Antibody substitutions against a bacterial O-6-methylguanine DNA methyltransferase

The starting design is an antibody Fv set against the helices and loops of a bacterial O-6-methylguanine DNA methyltransferase, a DNA repair protein. Every structure and change in binding described here is computed from modelled interfaces, and none is measured.

Target: MDEIFKQQVYEITRLIPKGRVSTYGAIAKAVGYPNHSRHVGKAMSGCPKDVPAHRVVSSSGTLSVKEFLPKLEAEGVIIENFRIRNFKKLFWDPLTEL

Starting design: VH: QVQLKESGPGLVAPSQSLSITCTVSGFSLTNKAVNWVRQPPGKGLEWLGMIASNDVTRYNSALKSRLSISKDNSKSQVFLKMNSLHTDDTARYYCARIGRMVMDYWGQGTTLTVSS VL: DIQMTQSPASLSASVGETVTITCRASGNIINKLAWYQQKQGKSPQLLVYYASTLADGVPSRFSGSGSGTQYSLKINSLQPEDFGSYYCQHYNVISRTFGGGTKLEIK

Here is the predicted structure of the unmutated complex.
């Protein structure tokens, strides 16, 4: 995986505000590779500790990594059956918000 | 009606510090990043740095040691501080909002002259 | 760090002509390239982002193109209000780099 791509993914993720979430696809699009959402997911699995990977979820607002649930709840995100309540309101699109 | 307006001291002596304020309206600093850009007289644009909605800052690497960007969300103000001014820092200073990762709204700019 | 080389530095043209301004990046920038217009005494204004997408309200006589390291802004059928300076900008999530600018003057 390209190191420049990984660093861009991590930098976008660091900019996600506490209590907000983004998606693998939105981050991929912002880096310039809109079809690379799976590569974003792969980059997150090995990310540095300071990267808030728990703020990046699927496009449906569903968590596939259950270890992220307590981290998101600590930030005030309400989750029901691994799905973020009010996902559209909490969605942070880097192309709209940066 | 997104607006940004810069205000600063106008004239400063070399070796002193600059402080410029960007006052914004029509958007919240908790939602949008703000950039600083300068333009020396008759010359091109130079990116200085940014502050993101979550307070993360990034700087032009050539100027990083002299720059500090901060903000007060409740006052809708962003602050640029530059230390150890040189006459080469004479320029028009702009703040601009980021949208779609580009600068979609700009202030009018404020002129800084560094002269002894 | 990506460096942007913009050319020409200045250009004289008449109303009705078509002009092209170019920017070369020191490495592949994946269409992360914007164009700004600055009229004399005014703030810059966004014209193009993502290499070829026109910003809202920009006349269709402006067009951006390019990929990889080579990018262009084309202005068809110049109007009096198009004279001024033009800047390309490479951007990513944490940094921005402007080209040196092109001053477009009336012949």
């Amino acid at each position: 995986m390209d190191e420049i791509f990984k660093q861009q993914v991590y930098e976008i993720t660091r900019l996600i505000p506490k209590g907000r979430v983004s998606t693998y696809g939105a981050i991929a699009k912002a880096v310039g590779y809109p079809n690379h959402s799976r590569h974003v997911g792969k980059a997150m699995s090995g990310c540095p500790k300071d990267v808030p990977a728990h703020r990046v979820v699927s496009s449906s607002g569903t968590l596939s990594v259950k270890e992220f649930l307590p981290k998101l709840e600590a930030e005030g995100v309400i989750i029901e059956n691994f799905r973020i309540r009010n996902f559209k309101k909490l969605f942070w699109d880097p192309l709209t918000e940066l | 009606q997104v607006q940004l307006k810069e205000s600063g001291p106008g004239l400063v002596a070399p070796s002193q510090s600059l402080s410029i304020t960007c006052t914004v309206s029509g958007f919240s600093l908790t939602n949008k990043a703000v950039n600083w850009v300068r333009q020396p007289p008759g010359k091109g644009l130079e990116w200085l740095g940014m502050i993101a909605s979550n307070d993360v800052t990034r700087y032009n690497s050539a100027l990083k040691s002299r720059l500090s960007i901060s903000k007060d969300n409740s006052k809708s103000q962003v602050f640029l501080k530059m230390n150890s001014l040189h006459t080469d820092d004479t320029a028009r200073y702009y703040c601009a909002r980021i949208g779609r990762m580009v600068m979609d709204y700009w202030g009018q700019g404020t002129t800084l002259t560094v002269s002894s | 760090d990506i460096q942007m080389t913009q050319s020409p530095a200045s250009l004289s043209a008449s109303v009705g002509e078509t002009v092209t301004i170019t920017c070369r990046a020191s490495g592949n920038i994946i269409n992360k390239l914007a164009w700004y217009q600055q009229k004399q005494g005014k703030s810059p204004q966004l014209l193009v982002y993502y290499a070829s997408t026109l910003a809202d309200g920009v006349p269709s006589r402006f067009s951006g193109s390019g990929s990889g390291t080579q990018y262009s802004l084309k202005i068809n059928s110049l109007q009096p209000e198009d004279f001024g300076s033009y800047y390309c900008q490479h951007y990513n999530v944490i940094s921005r780099t402007f080209g040196g600018g092109t001053k477009l003057e009336i012949k």

Numbering runs sequentially along each chain. In CDR-H2, heavy-chain N54 and V56 sit against target L15, while heavy-chain R58 pairs with target E11. CDR-H1 and CDR-H3 meet the target's C-terminal stretch, L95 to L98. CDR-L1 lies by target A30 and Y33, and CDR-L3 by target E11 and I12. Each mutant is built on the current lead and compared with it.

What happens with heavy-chain N54→V and light-chain I94→N? Predicted affinity is much lower, and the starting design stays. The heavy-chain asparagine hydrogen-bonds to the backbone of target R14 and L15, which a valine side chain cannot do, and the light-chain isoleucine rests against target E11. The mutant cannot be placed reliably, so its new contacts are unknown.

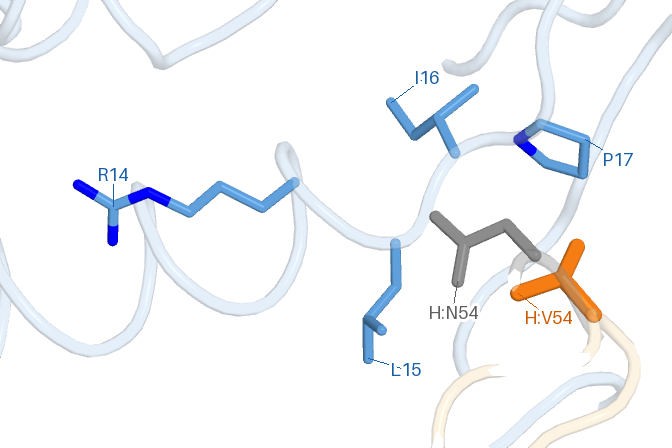
Heavy-chain N54→V near target R14, L15 and P17, with the old side chain gray, the new one orange and target residues blue. Throughout, dashed lines are the polar contacts of just the one model drawn; a bond that most other predictions lack is treated as absent in the text.

How do heavy-chain V56→A and R58→T fare? The calculation disfavors them, and they are dropped. Alanine offers target L15 less surface than valine, and threonine cannot replace arginine's salt bridge to target E11. Either loss could matter, but the mutant's position on the target is uncertain.

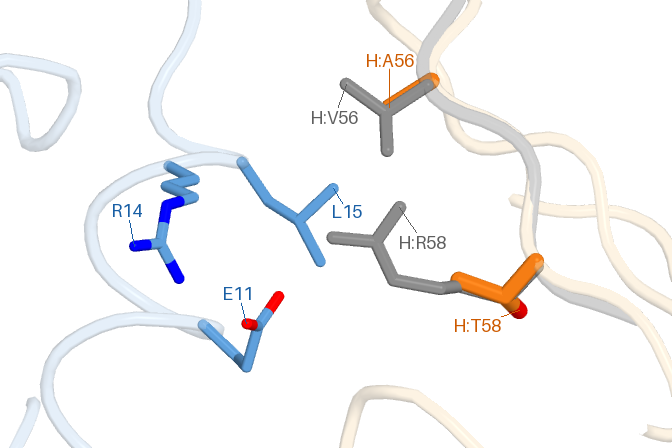
Heavy-chain V56→A and R58→T beside target E11, R14 and L15.

What about heavy-chain N31→R with light-chain N92→Y? They are predicted to stabilize the complex greatly, and this mutant becomes the current lead. The original asparagines only graze the target. The arginine, in CDR-H1, forms a salt bridge with target E97, despite the like charge of target R20 nearby. The tyrosine, in CDR-L3, lies against target I4 and Q8 and hydrogen-bonds to Q8. Either substitution, or both, could supply the gain.

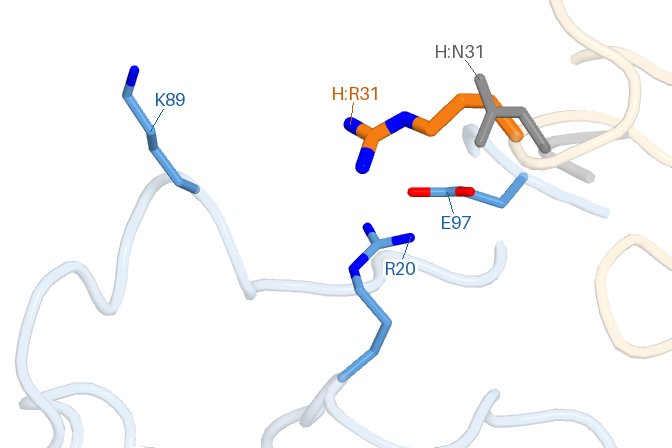
Heavy-chain N31→R with target R20, K89 and E97.

What follows from heavy-chain I98→V and light-chain Y92→G? Predicted affinity falls sharply, so neither is kept. Valine still meets target L98, as isoleucine does, but glycine gives up the tyrosine's contacts with target I4 and Q8. Lost surface, or a more flexible CDR-L3, may be responsible.

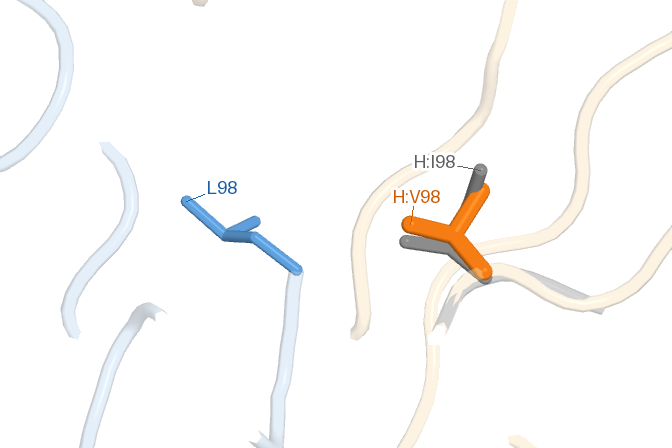
Heavy-chain I98→V next to target L98.

How does the calculation treat heavy-chain V56→T and light-chain R96→V? Predicted affinity is about unchanged, and the current lead stands. Threonine is close to valine in shape and keeps the contact with target L15, which probably explains the tolerance. Light-chain position 96 has no lasting contact with the target in either form.

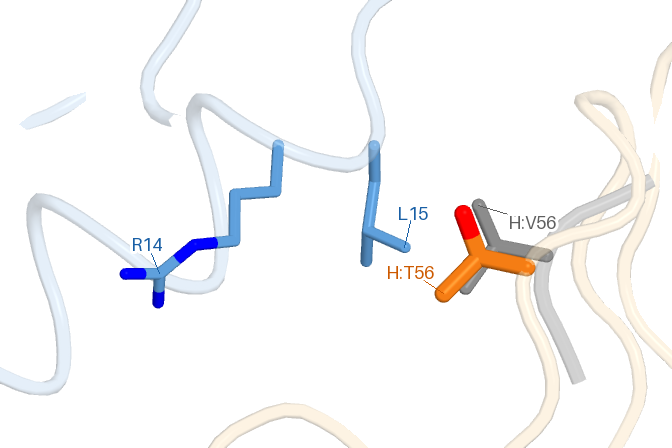
Heavy-chain V56→T beside target R14 and L15.

What do heavy-chain R31→K and S53→I do? They are strongly disfavored by the calculation and discarded. Isoleucine settles against target P17, which serine only brushes, but lysine fails to keep the salt bridge to target E97. Heavy-chain R100 also loses its backbone hydrogen bond to target L95. Charge alone may not replace arginine's longer reach and broad guanidinium group.

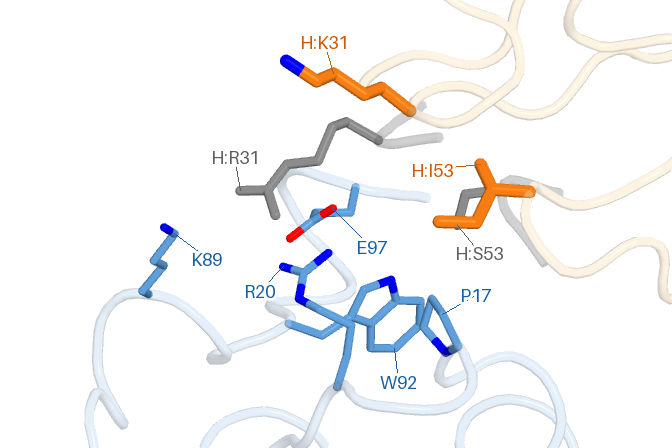
Heavy-chain R31→K and S53→I among target P17, R20, W92 and E97.

Where do heavy-chain K32→R and light-chain Y50→F leave the design? The calculation is essentially indifferent, so the current lead remains. Arginine preserves lysine's hydrogen bond to the backbone of target T96 and also leans on that residue. Phenylalanine reaches target G32, where tyrosine has no stable contact. These additions bring no evident net benefit.

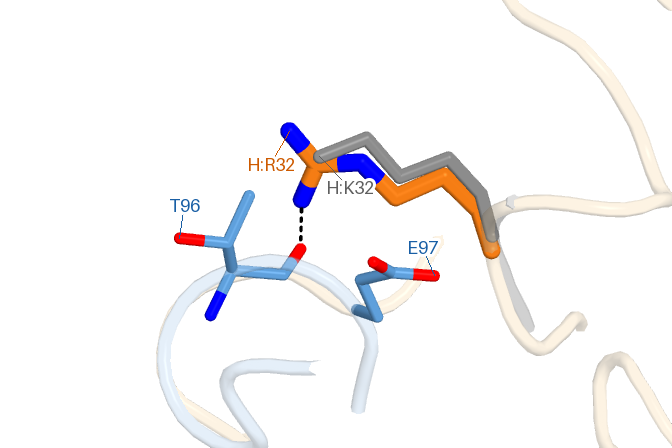
Heavy-chain K32→R near target T96 and E97.

What is the effect of heavy-chain M101→Y and light-chain I30→L? They are predicted to destabilize the complex greatly and are set aside. Tyrosine keeps methionine's contacts with target L95 and L98 and adds A30. Leucine stays on target Y33 but trades G32 for I4. Heavy-chain R100 loses its backbone bond to target L95, so the rigid ring may shift CDR-H3, though the contacts do not fully explain the drop.

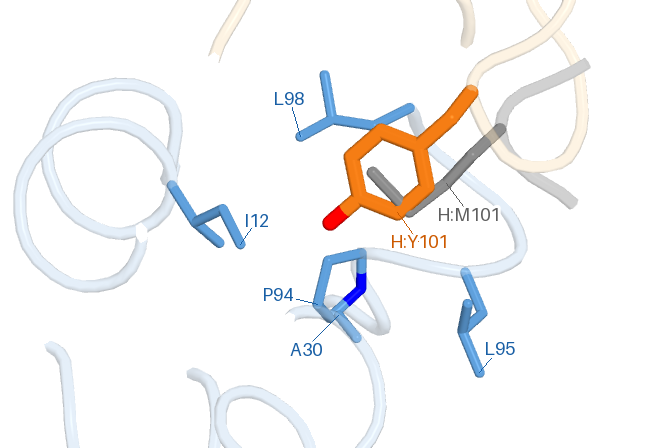
Heavy-chain M101→Y with target A30, L95 and L98.

What about heavy-chain G99→I together with light-chain Y92→N? Predicted affinity is higher, making this the current lead. Isoleucine rests on target T96, which glycine does not engage, while the restored asparagine only skims target Q8. New hydrogen bonds join the backbones of heavy-chain R100 and target L98, and link light-chain K32 to the backbone of target V31, although heavy-chain M101 loses some nonpolar contact. Replacing glycine may steady CDR-H3. The light-chain tyrosine is evidently dispensable in this setting.

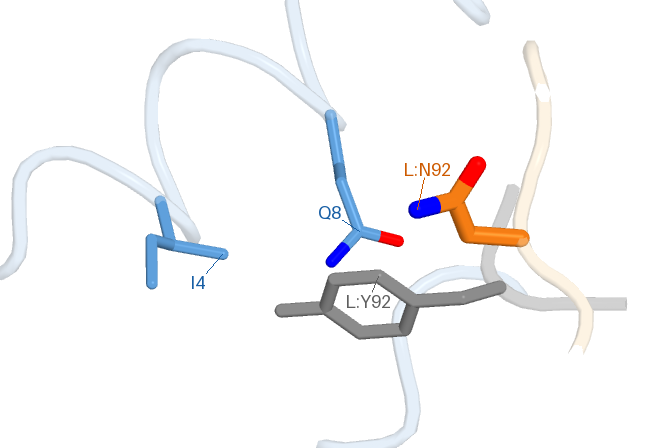
Light-chain Y92→N beside target I4 and Q8.

How does heavy-chain N54→V behave alongside light-chain Y50→R? The calculation heavily disfavors the pair, which is not retained. Valine touches target P17 but loses asparagine's hydrogen bonds to the backbone of target R14 and L15. Arginine finds no partner, where tyrosine grazes target G32. Both mutants with this valine fare badly, suggesting that the amide matters, though neither tests it alone.

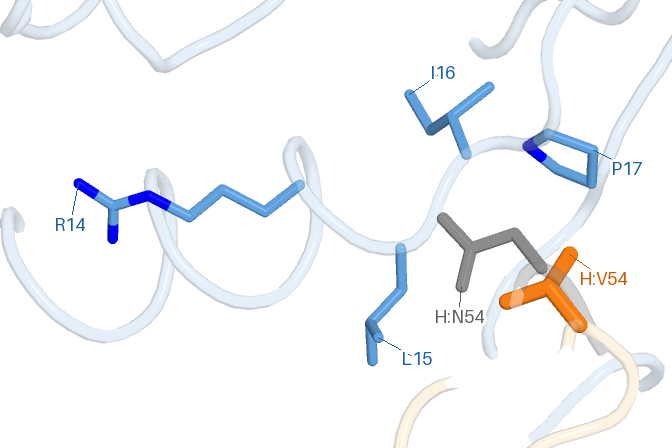
Heavy-chain N54→V against target R14, L15 and P17.

What comes of heavy-chain A52→Y and light-chain I30→T? Predicted affinity is far lower, and the current lead holds. Tyrosine reaches target L15 and L98, where alanine only brushes L15, and threonine keeps isoleucine's contact with target Y33. However, heavy-chain R31 loses its salt bridge, heavy-chain N54 leaves target P17, and heavy-chain I98 leaves target L98. The bulky ring may displace its neighbors.

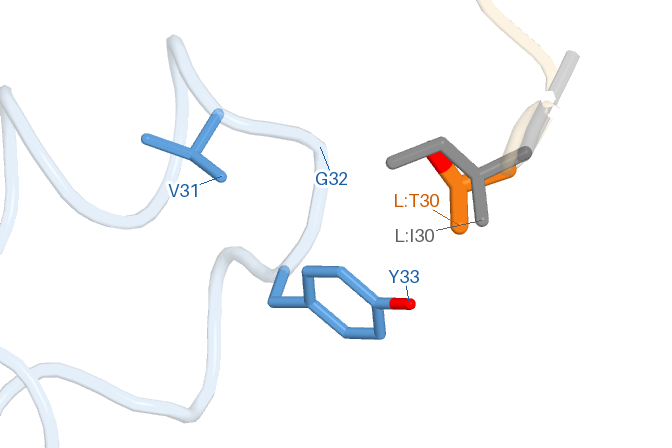
Light-chain I30→T near target V31, G32 and Y33.

How are heavy-chain R31→D and R100→N judged? They are predicted to destabilize the complex substantially and go no further. Aspartate replaces the salt bridge to target E97 with a faint contact between like charges. Asparagine keeps arginine's backbone bond to target L98 but not to L95, and heavy-chain K32 loses its bond to target T96. Together they seem to loosen the hold on the target's C-terminus.

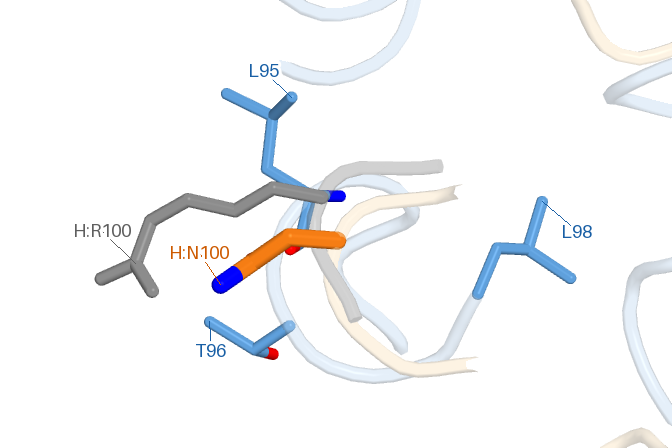
Heavy-chain R100→N with target L95, T96 and L98.

What happens when heavy-chain R31→K accompanies light-chain N92→L? Predicted affinity drops steeply, so both are rejected. Leucine covers target I4 and Q8 more fully than asparagine, and CDR-H3 gains nonpolar contacts. Lysine again misses the salt bridge to target E97, however, and light-chain K32 loses its bond to target V31. The added surface apparently cannot compensate.

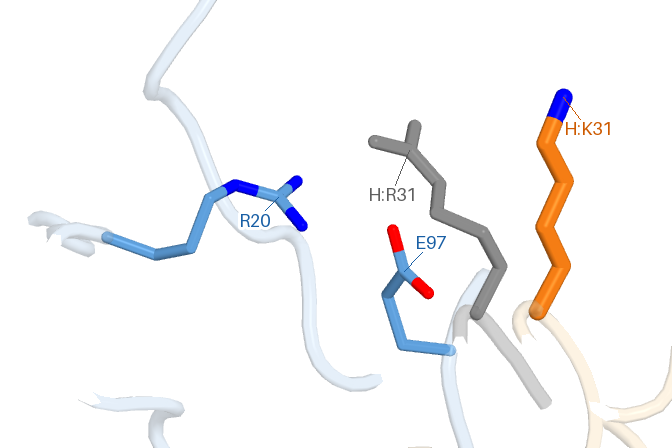
Heavy-chain R31→K near target R20 and E97.

What do heavy-chain S53→E and light-chain Y50→E bring? The calculation favors them, and both enter the current lead. Where serine only skims target P17 and W92, the heavy-chain glutamate lies against P17, hydrogen-bonds to W92 and forms a salt bridge with target R20. These gains plausibly outweigh its closeness to the acidic target E97. The light-chain glutamate, replacing a tyrosine that grazes target G32, makes no lasting contact, so its contribution is unclear.

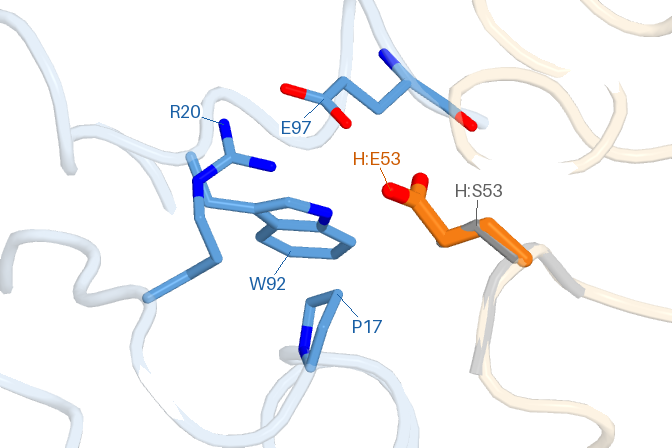
Heavy-chain S53→E among target P17, R20, W92 and E97.

How does a mutant with heavy-chain E53→S and R100→K compare? Predicted affinity is lower, and the current lead is kept. Lysine preserves both backbone bonds to target L95 and L98, whereas serine forfeits the links to target R20 and W92. That points to the heavy-chain glutamate as useful, although the lysine may share the cost.

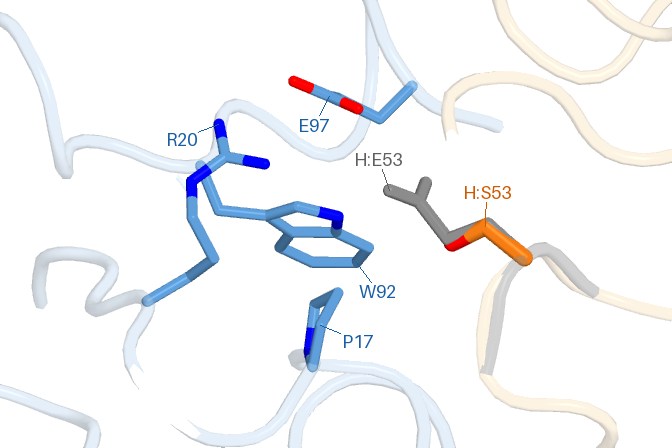
Heavy-chain E53→S with target P17, R20, W92 and E97.

What about heavy-chain V56→W and light-chain N92→T? They are strongly disfavored by the calculation and left behind. In the current lead, the valine meets target L15 and the asparagine meets target Q8. Tryptophan may be too large for a site that accepts valine or threonine, but no dependable model of this complex emerges to confirm that.

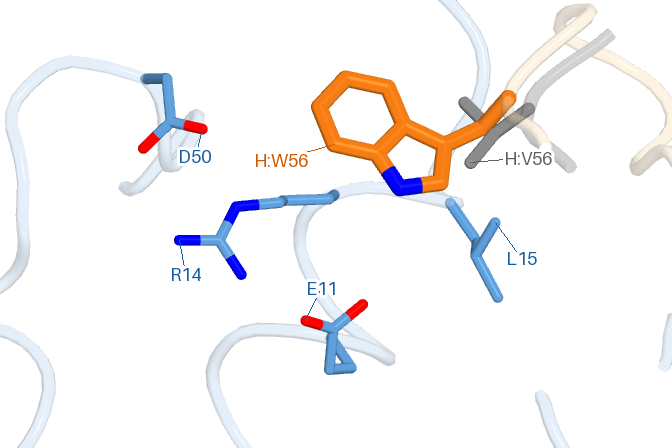
Heavy-chain V56→W near target E11, R14 and L15.

What results from heavy-chain R31→K with light-chain N92→S? A large destabilization is predicted, and neither is adopted. Serine touches target Q8 more lightly than asparagine. Lysine loses the salt bridge to target E97, and heavy-chain E53 loses its own to target R20, hinting that these neighboring charge pairs support each other. Every lysine mutant at heavy-chain position 31 fares badly, though always with a second substitution.

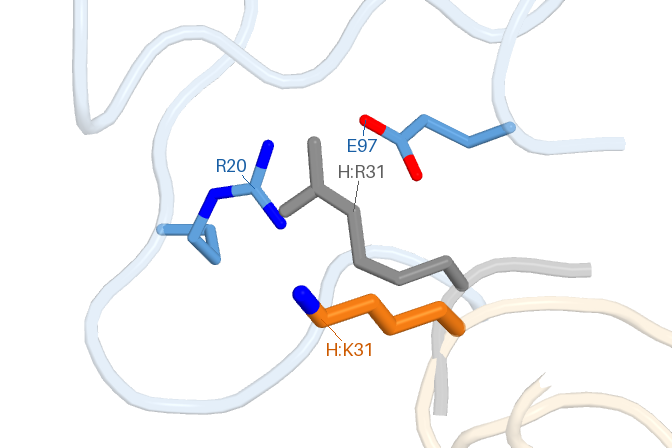
Heavy-chain R31→K beside target R20 and E97.

How do heavy-chain R58→Y and light-chain V93→S affect the complex? Predicted affinity is much lower, leaving the current lead in place. Tyrosine rests on target E11 and L15 and hydrogen-bonds to the E11 backbone, but the salt bridge is gone. Serine largely gives up valine's contacts with target Q8, E11 and I12. Both substitutions plausibly weaken the hold on this helix.

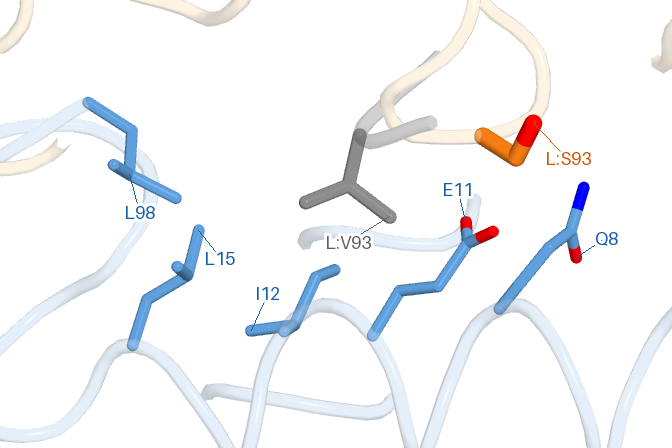
Light-chain V93→S near target Q8, E11 and I12.

The best design overall carries heavy-chain N31→R, S53→E and G99→I, with light-chain Y50→E. Its predicted affinity is far higher than the starting design's, and its interface is modelled with confidence.

Final design: VH: QVQLKESGPGLVAPSQSLSITCTVSGFSLTRKAVNWVRQPPGKGLEWLGMIAENDVTRYNSALKSRLSISKDNSKSQVFLKMNSLHTDDTARYYCARIIRMVMDYWGQGTTLTVSS VL: DIQMTQSPASLSASVGETVTITCRASGNIINKLAWYQQKQGKSPQLLVYEASTLADGVPSRFSGSGSGTQYSLKINSLQPEDFGSYYCQHYNVISRTFGGGTKLEIK

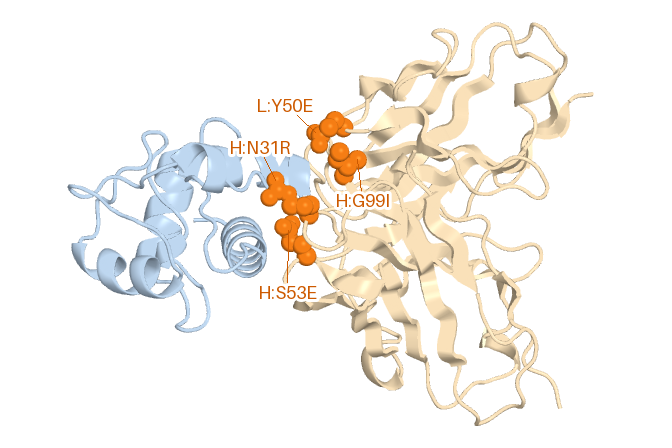
The whole final complex, with the target pale blue, the binder pale orange and side chains that differ from the start as orange spheres.

The predictions favor a binder that complements the target's charges: arginine at heavy-chain 31 for target E97, glutamate at heavy-chain 53 for target R20 and W92, and arginine at heavy-chain 58 for target E11. They also favor hydrogen bonds to the target's backbone, from asparagine at heavy-chain 54, lysine or arginine at heavy-chain 32, and the CDR-H3 main chain. Compact branched side chains suit heavy-chain 56, against target L15, and light-chain 93, against target I12. Isoleucine stays at heavy-chain 98 and 99 and light-chain 30 and 94, although heavy-chain 99 shows no clear contact in the final model.

The calculations argue against lysine or aspartate at heavy-chain 31, valine at heavy-chain 54, and large rings at heavy-chain 52, 56, 58 or 101. Because substitutions come in pairs, each preference is an inference, but extra nonpolar contact is repeatedly disfavored when it comes with the loss of a salt bridge.